The target was a UPF0149 family protein from Pasteurellaceae, or possibly one domain of it. Its largely helical binding site was addressed by a 63-residue minibinder.

Target sequence: MMTMMDSNPLTEDELEELDQLILEYASEEDDRGIYSLVELDGFLTAILSSPTLIQPSQWLPRLWGYQEPQWKNKKALERYLDLIFRYYNELIDRLNRGKGVYYAQFEIRDFGDGEFFISEDWCITYMYGIELAGIQQLPKDIQPELDLIKYYSTLVEQPNEITNEELNRQAEKIENAALKIYQYVKDNLYKP

Starting binder: MVKITKEEFKKYGAGELKEELENIFEDFEDDGDESLEDLFKKVLDNLDKLNKKASEKKAELNQ

Structure prediction before any mutation:
Amino acid sequence: MMTMMDSNPLTEDELEELDQLILEYASEEDDRGIYSLVELDGFLTAILSSPTLIQPSQWLPRLWGYQEPQWKNKKALERYLDLIFRYYNELIDRLNRGKGVYYAQFEIRDFGDGEFFISEDWCITYMYGIELAGIQQLPKDIQPELDLIKYYSTLVEQPNEITNEELNRQAEKIENAALKIYQYVKDNLYKP
Amino acid sequence: MVKITKEEFKKYGAGELKEELENIFEDFEDDGDESLEDLFKKVLDNLDKLNKKASEKKAELNQ
Repeated sequence: MMTMMDSNPLTEDELEELDQLILEYASEEDDRGIYSLVELDGFLTAILSSPTLIQPSQWLPRLWGYQEPQWKNKKALERYLDLIFRYYNELIDRLNRGKGVYYAQFEIRDFGDGEFFISEDWCITYMYGIELAGIQQLPKDIQPELDLIKYYSTLVEQPNEITNEELNRQAEKIENAALKIYQYVKDNLYKP
Repeated sequence: MVKITKEEFKKYGAGELKEELENIFEDFEDDGDESLEDLFKKVLDNLDKLNKKASEKKAELNQ
């Protein structure tokens, strides 16, 4: 029985399973799909921030660069969709609960000095979602937040000697910008 | 998909679409005439309908 409509939270093992399935189904083409849970989170955050409803039929094929996977069987297809839509629903809940609950799923690394965030891949796929939503610009009151995410989506490399603290500060700013955009659109622009 | 309770889901007609989705998976047979790609298309069409109904209900409650 499919449980995706009940919005049961994903366990850590299920999040790892989803991350692996996303990579398994990733497109080999240069017009690449989504390769990780990090990238899914960035993409879906933008989709959910659209002033209009973006339907699953519009965004699901984008995950694989419009090259539908060869589904192994009914159970594999059902499991994949179950995990995707449970994640989608959890992200909606996080966004709606806002500051203090919301977090962006950035890549985490640790080279021995403690954990820090890498945010560029998240920003890249966020901008894929902005493009799919047809958003060319937002009102002046909120455009700077989009510009910030866009900047990091095009950043080729960080400065040499950038510290973990600076990377974490960038991530926090990006996370705050994403939440502000979501809230602004929901409160001021959304037309279902 | 907008999160709503099972009771709210049934109350506003979305329960019928959820039941249809469950039936689509139950009725599919791996050795039947229908491909997995056809199954996926049917499921996706149903998910769109559920997503739209859930979104419309959320908007009505927020007015």

The site combined hydrophobic residues, including Pro56, Trp64, Trp71, Leu77 and Phe85, with polar ones such as Gln55, Ser57 and Glu68, and a methionine-rich N-terminus. All structures and outcomes here were computed, not measured, and real binding may differ. Each round made substitutions in the binder, starting from the best design so far.

## Round 1: positions 6 and 25

The pair p.Lys6His and p.Phe25Lys was computed to be strongly unfavorable. Binder Lys6 had formed a salt bridge with target Asp6, while Phe25 had rested against target Met2, Lys74 and Glu78. The variant could not be placed reliably, and losing either the charge pair or the nonpolar contact might have been responsible.

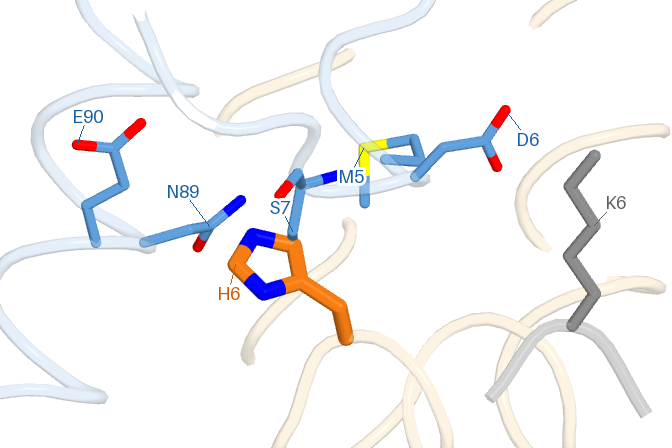
The p.Lys6His substitution on the earlier pose near target Met5 and Asp6, with the old side chain gray, the new one orange and target residues blue. Each close-up shows one of several predicted models, with close polar atoms joined by dashes; only those that persist from model to model count as bonds in the text.

## Round 2: positions 40 and 47

With p.Phe40Trp and p.Leu47Trp, computed binding went down sharply. On the binder's third helix, Phe40 had nestled among target Trp64, Trp71, Leu77 and Leu81, and Leu47 had met target Met4, Pro56 and Phe85. No dependable complex emerged, suggesting that at least one site lacked room for tryptophan.

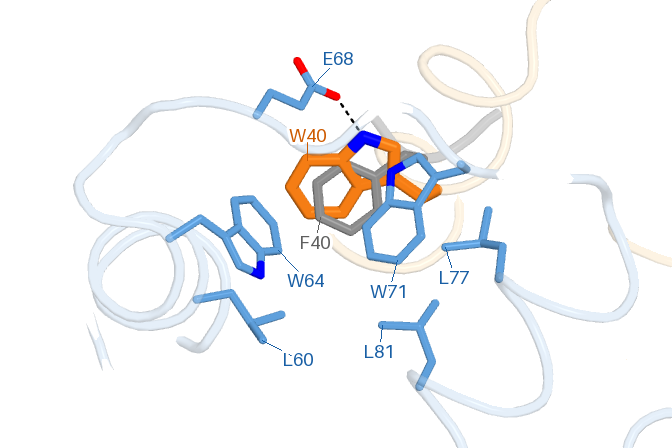
The p.Phe40Trp substitution among target Trp64, Trp71, Leu77 and Leu81.

## Round 3: position 48

Alone, p.Asp48Gln was predicted to be highly deleterious. Binder Asp48, also on the third helix, had hydrogen-bonded with target Gln55 and with both the side chain and backbone of Ser57. Longer, uncharged glutamine probably could not reproduce that geometry, and the binder's placement became uncertain.

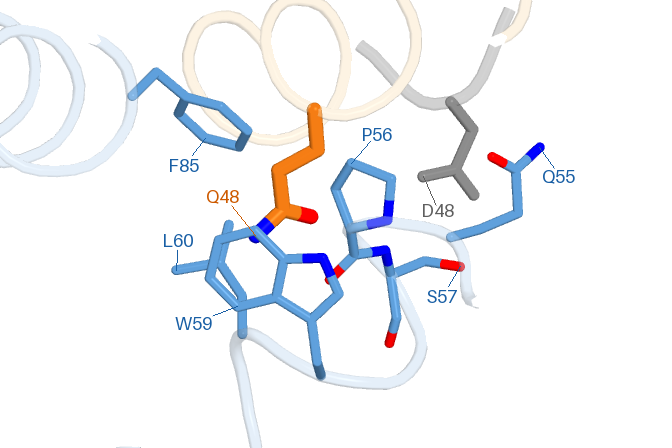
The p.Asp48Gln substitution on the earlier pose, beside target Gln55, Pro56 and Ser57.

## Round 4: positions 3 and 28

Combining p.Lys3Leu with p.Phe28Leu sent computed binding far down. Both were binder loop positions: Lys3 had touched target Ser7, and Phe28 had lain against target Lys74, hydrogen-bonding to it through the binder's backbone. The variant had no trustworthy pose, and the two effects could not be separated.

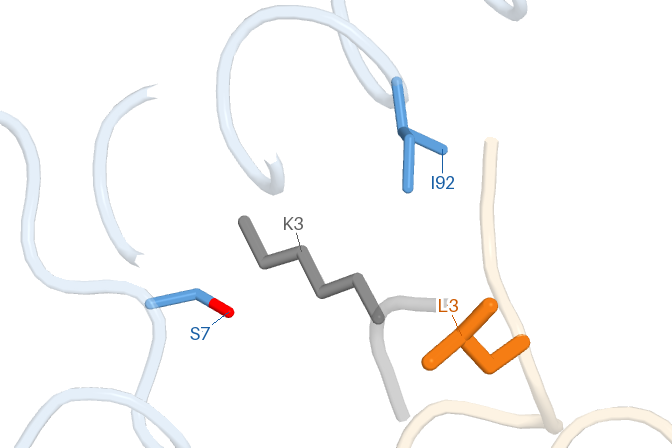
The p.Lys3Leu substitution on the earlier pose, near target Ser7 and Ile92.

## Round 5: position 8

The substitution p.Glu8Ser was predicted to be beneficial and was carried forward. Neither side chain at this first-helix position touched the target consistently, so direct contacts did not explain the gain. Elsewhere, binder Met1 reached target Ile92 and Lys3 reached target Asn89 and Ile92, while binder Leu50 left target Met5.

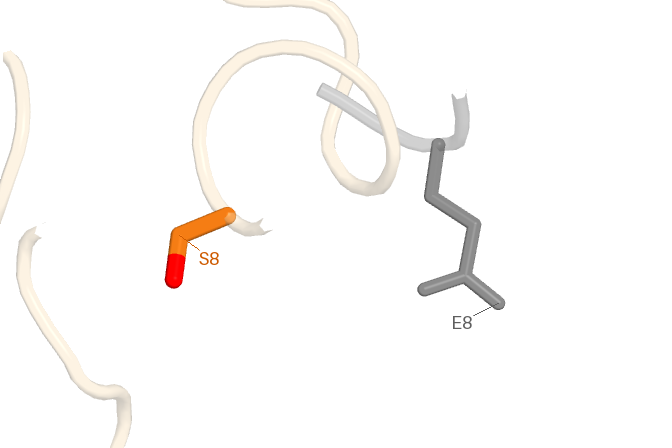
The p.Glu8Ser substitution, with the old binder overlaid on the new pose and no target residue close enough to draw.

## Round 6: position 25

Computed binding went down steeply with p.Phe25Ile. On the binder's second helix, Phe25 had contacted target Met2, Lys74 and Glu78. The variant adopted a different pose in which Ile25 met target Trp71 instead, so the ring may have helped orient this version of the binder.

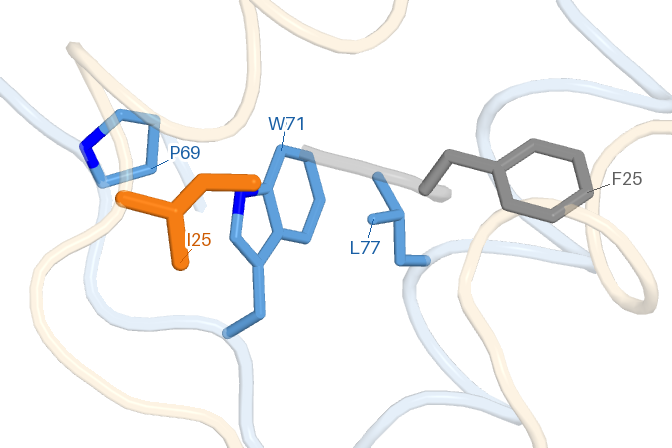
The p.Phe25Ile substitution near target Pro69, Trp71 and Leu77, with the old binder overlaid on the new pose.

## Round 7: position 28

The change p.Phe28Ile was computed to be very unfavorable, leaving the docking unresolved. The flat ring of binder Phe28 may have suited the long side chain of target Lys74 better than a branched aliphatic group, or supported the loop's backbone hydrogen bond to it.

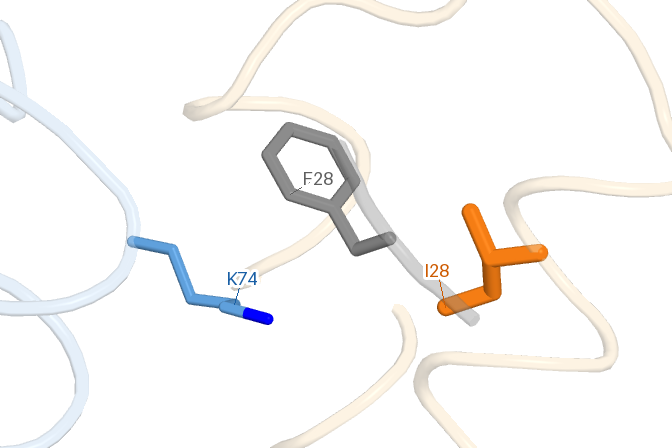
The p.Phe28Ile substitution on the earlier pose, beside target Lys74.

## Round 8: positions 21 and 48

Together, p.Leu21Glu and p.Asp48Glu were predicted to be severely deleterious, with no reliable binding mode. Binder Leu21 had touched target Met2 and Met5, poor partners for a carboxylate. Glu48 preserved the charge facing target Ser57 but added a methylene. Either mismatch could have mattered.

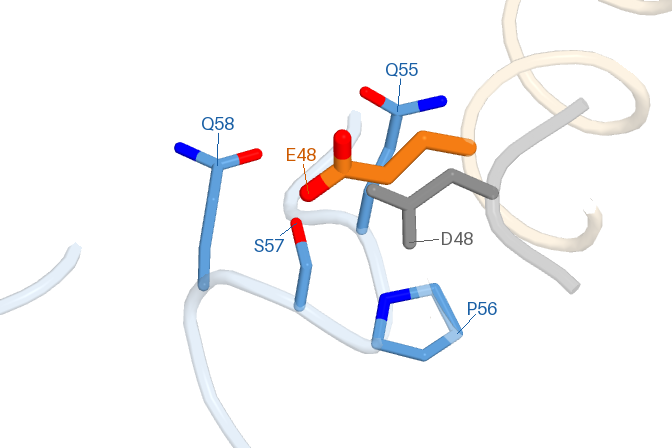
The p.Asp48Glu substitution on the earlier pose, near target Gln55, Ser57 and Gln58.

## Round 9: positions 6 and 48

After p.Lys6Phe and p.Asp48Asn, computed binding went far down and the pose was uncertain. Binder Lys6 had by now shared a backbone hydrogen bond with target Met5. Asparagine matched aspartate's size but lacked its charge, possibly weakening the bonds to target Ser57, though its effect was not isolated.

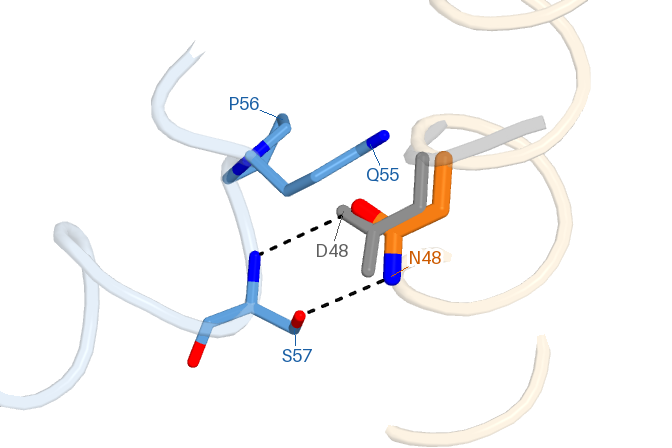
The p.Asp48Asn substitution beside target Gln55, Pro56 and Ser57.

## Round 10: position 30

The substitution p.Asp30His was computed to be strongly unfavorable. In the binder's loop, Asp30 had touched target Asn73 and hydrogen-bonded to the backbone of Lys74. Small carboxylates accept such bonds well, and bulkier histidine plausibly disrupted this one, although no convincing complex was available to confirm it.

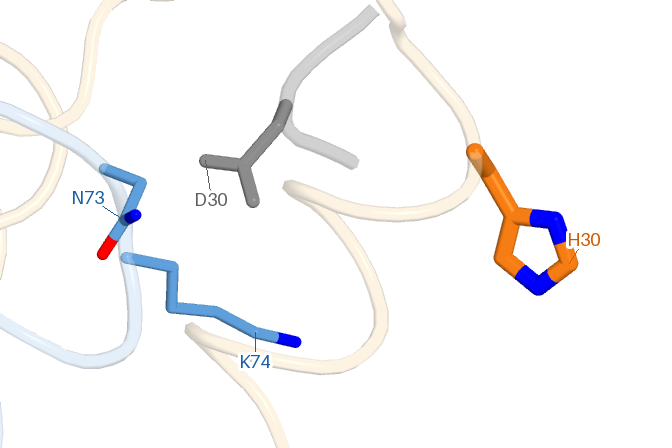
The p.Asp30His substitution on the earlier pose, near target Asn73 and Lys74.

## Round 11: positions 3 and 25

Pairing p.Lys3Arg with p.Phe25Trp was predicted to be highly deleterious. Binder Arg3 retained the salt bridge that lysine had made with target Asp93. However, the pose changed, and Trp25 met target Lys74 and Leu77 without reaching Met2 or Glu78. The larger ring was a possible but unproven cause.

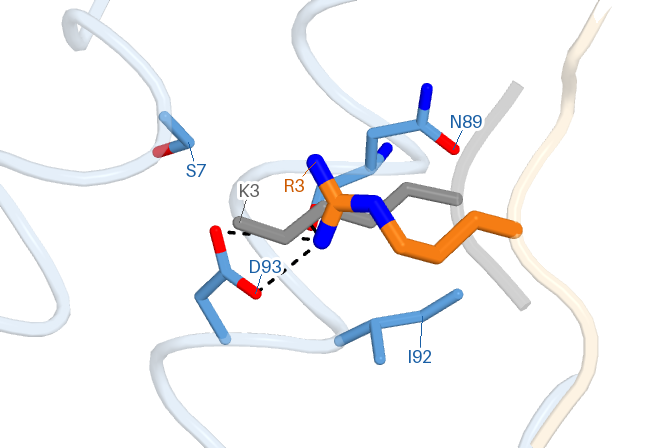
The p.Lys3Arg substitution near target Asn89, Ile92 and Asp93.

## Round 12: position 51

With p.Asn51Gln, computed binding went up, giving a new best design so far. Binder Asn51 had touched target Leu53 and Pro56. Glutamine kept the Leu53 contact and hydrogen-bonded to target Tyr88, probably thanks to its longer reach. Binder Leu39 also gained contact with target Lys74, while Leu47 lost target Pro56.

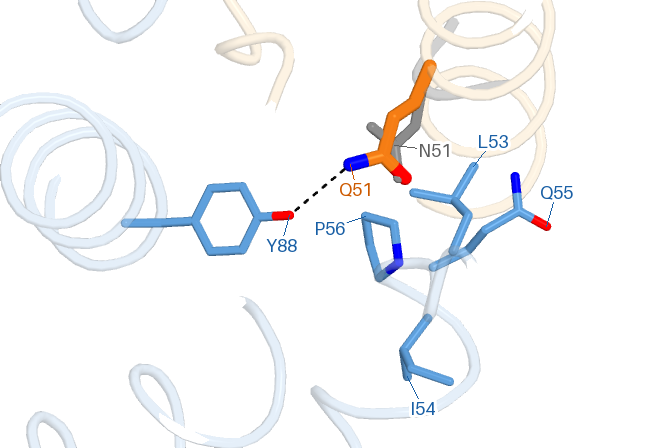
The p.Asn51Gln substitution among target Leu53, Pro56 and Tyr88.

## Round 13: position 25

Tried with Gln51 in place, p.Phe25Ile was predicted to be neutral and was not adopted. Binder Ile25 preserved contact with target Met2 and Glu78 and the backbone hydrogen bond to Lys74, though it no longer lay against that lysine. The contrast with round 6 suggested that firmer anchoring elsewhere made the ring dispensable.

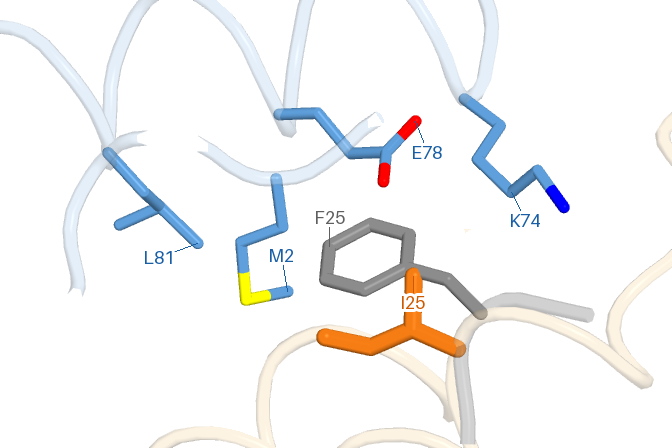
The p.Phe25Ile substitution near target Met2, Lys74 and Glu78.

## Round 14: positions 37 and 39

The combination of p.Glu37Asn and p.Leu39Ile was computed to be very unfavorable. Binder Asn37 replaced a like-charge encounter with target Glu68 by a hydrogen bond. But Ile39 lost leucine's contacts with target Lys74 and Leu77, and binder Phe28 lost its bond to Lys74. These losses may have outweighed any electrostatic relief.

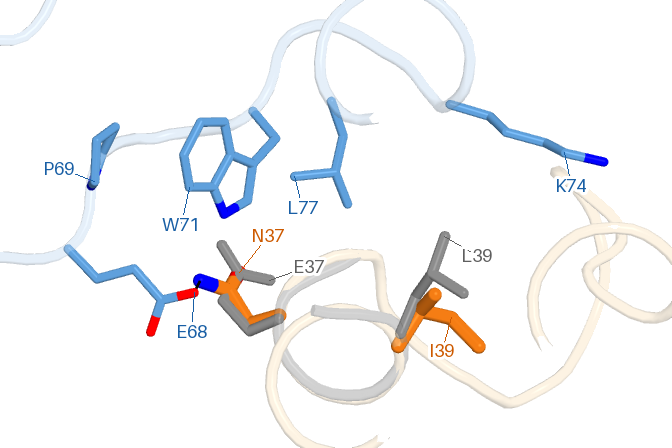
The p.Glu37Asn and p.Leu39Ile substitutions near target Glu68, Lys74 and Leu77.

## Round 15: positions 4 and 37

Together, p.Ile4Phe and p.Glu37Tyr were computed to be favorable, and both were kept. Binder Phe4 retained isoleucine's contacts with target Phe85, Tyr88 and Asn89 and extended to Pro56. Tyr37 lay against target Glu68 without a repelling charge. Fuller hydrophobic packing, reduced repulsion or both could have helped.

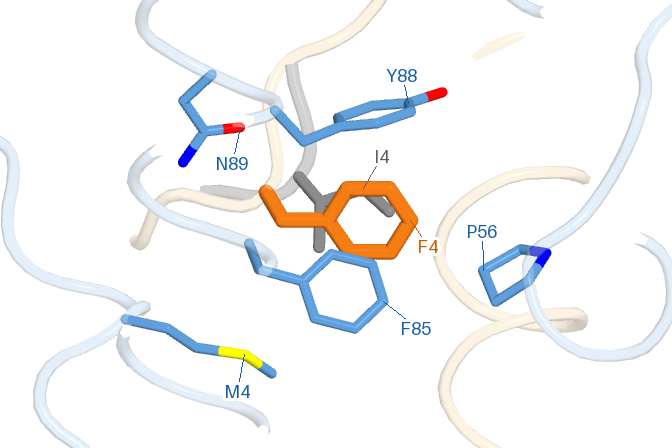
The p.Ile4Phe substitution among target Pro56, Phe85 and Tyr88.

## Round 16: positions 25 and 37

Introducing p.Phe25Ile and p.Tyr37Lys drove computed binding sharply down. Binder Phe25 had still touched target Met2, Lys74 and Glu78, and Tyr37 had touched target Glu68. Lysine might have been expected to attract that glutamate, yet no credible pose formed, and neither substitution could be blamed alone.

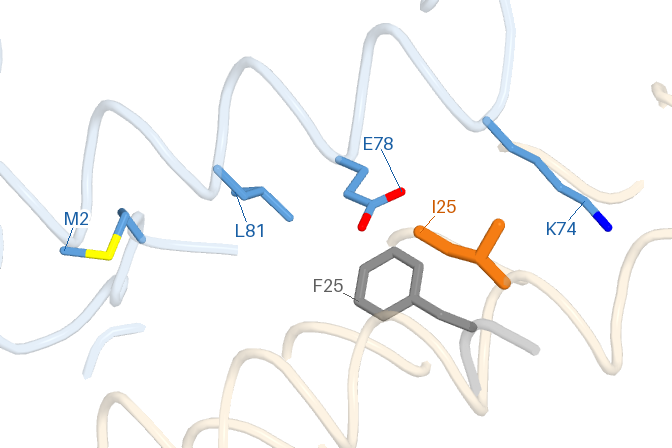
The p.Phe25Ile substitution with target Met2, Lys74, Glu78 and Leu81.

## Round 17: positions 18 and 25

The pair p.Lys18Trp and p.Phe25Ile was predicted to be beneficial and was retained. Binder Lys18 had touched only target Met5, whereas Trp18 spanned Met2 and Met5, and Ile25 behaved as in round 13. Binder Glu22 and Leu47 also gained methionine contacts, while Lys6 let go of target Met5 and Asp6. Aromatic rings pair well with methionine, a plausible explanation, although tryptophan was never tested alone.

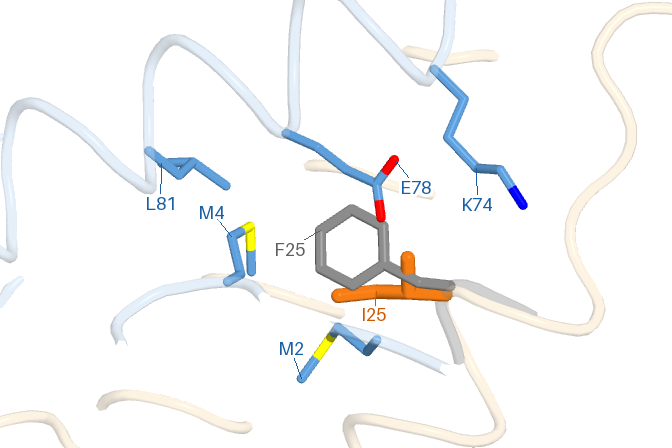
The p.Phe25Ile substitution near target Met2, Met4, Lys74 and Glu78.

## What the predictions favored

The best design overall carried p.Ile4Phe, p.Glu8Ser, p.Lys18Trp, p.Phe25Ile, p.Glu37Tyr and p.Asn51Gln. Its computed binding was far better than at the start, and its interface was predicted with confidence.

Final binder: MVKFTKESFKKYGAGELWEELENIIEDFEDDGDESLYDLFKKVLDNLDKLQKKASEKKAELNQ

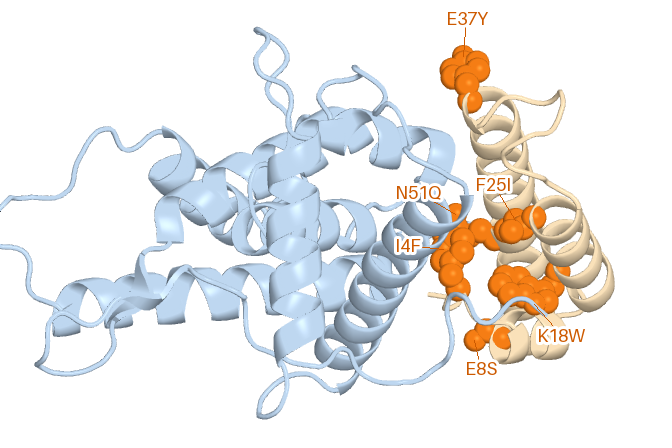
The final complex, with the target pale blue, the binder pale orange and side chains that differ from the start as orange spheres.

The predictions favored a hydrophobic face on the binder's third helix, with Leu36, Leu39, Phe40, Leu44 and Leu47 covering the target surface around Pro56, Trp71 and Leu77. Precise polar contacts flanked it: binder Asp48 at target Ser57, Asp30 and the backbone of Phe28 at target Lys74, and Gln51 at target Tyr88.

Favored designs also placed aromatic residues at binder position 4 against target Phe85 and Tyr88, at 18 against the target's methionines, and at 37 beside target Glu68, though each arrived with another substitution. Serine was preferred at position 8 for unclear reasons. Position 25 suited phenylalanine, with isoleucine tolerated only in some later backgrounds.

The clearest changes to avoid were glutamine at 48, histidine at 30 and isoleucine at 28. Paired substitutions also cautioned against glutamate or asparagine at 48, tryptophan at 25, 40 or 47, isoleucine at 39, glutamate at 21, and lysine at 25 or 37. At these positions, the predictions favored a close fit of shape and charge over mere chemical resemblance.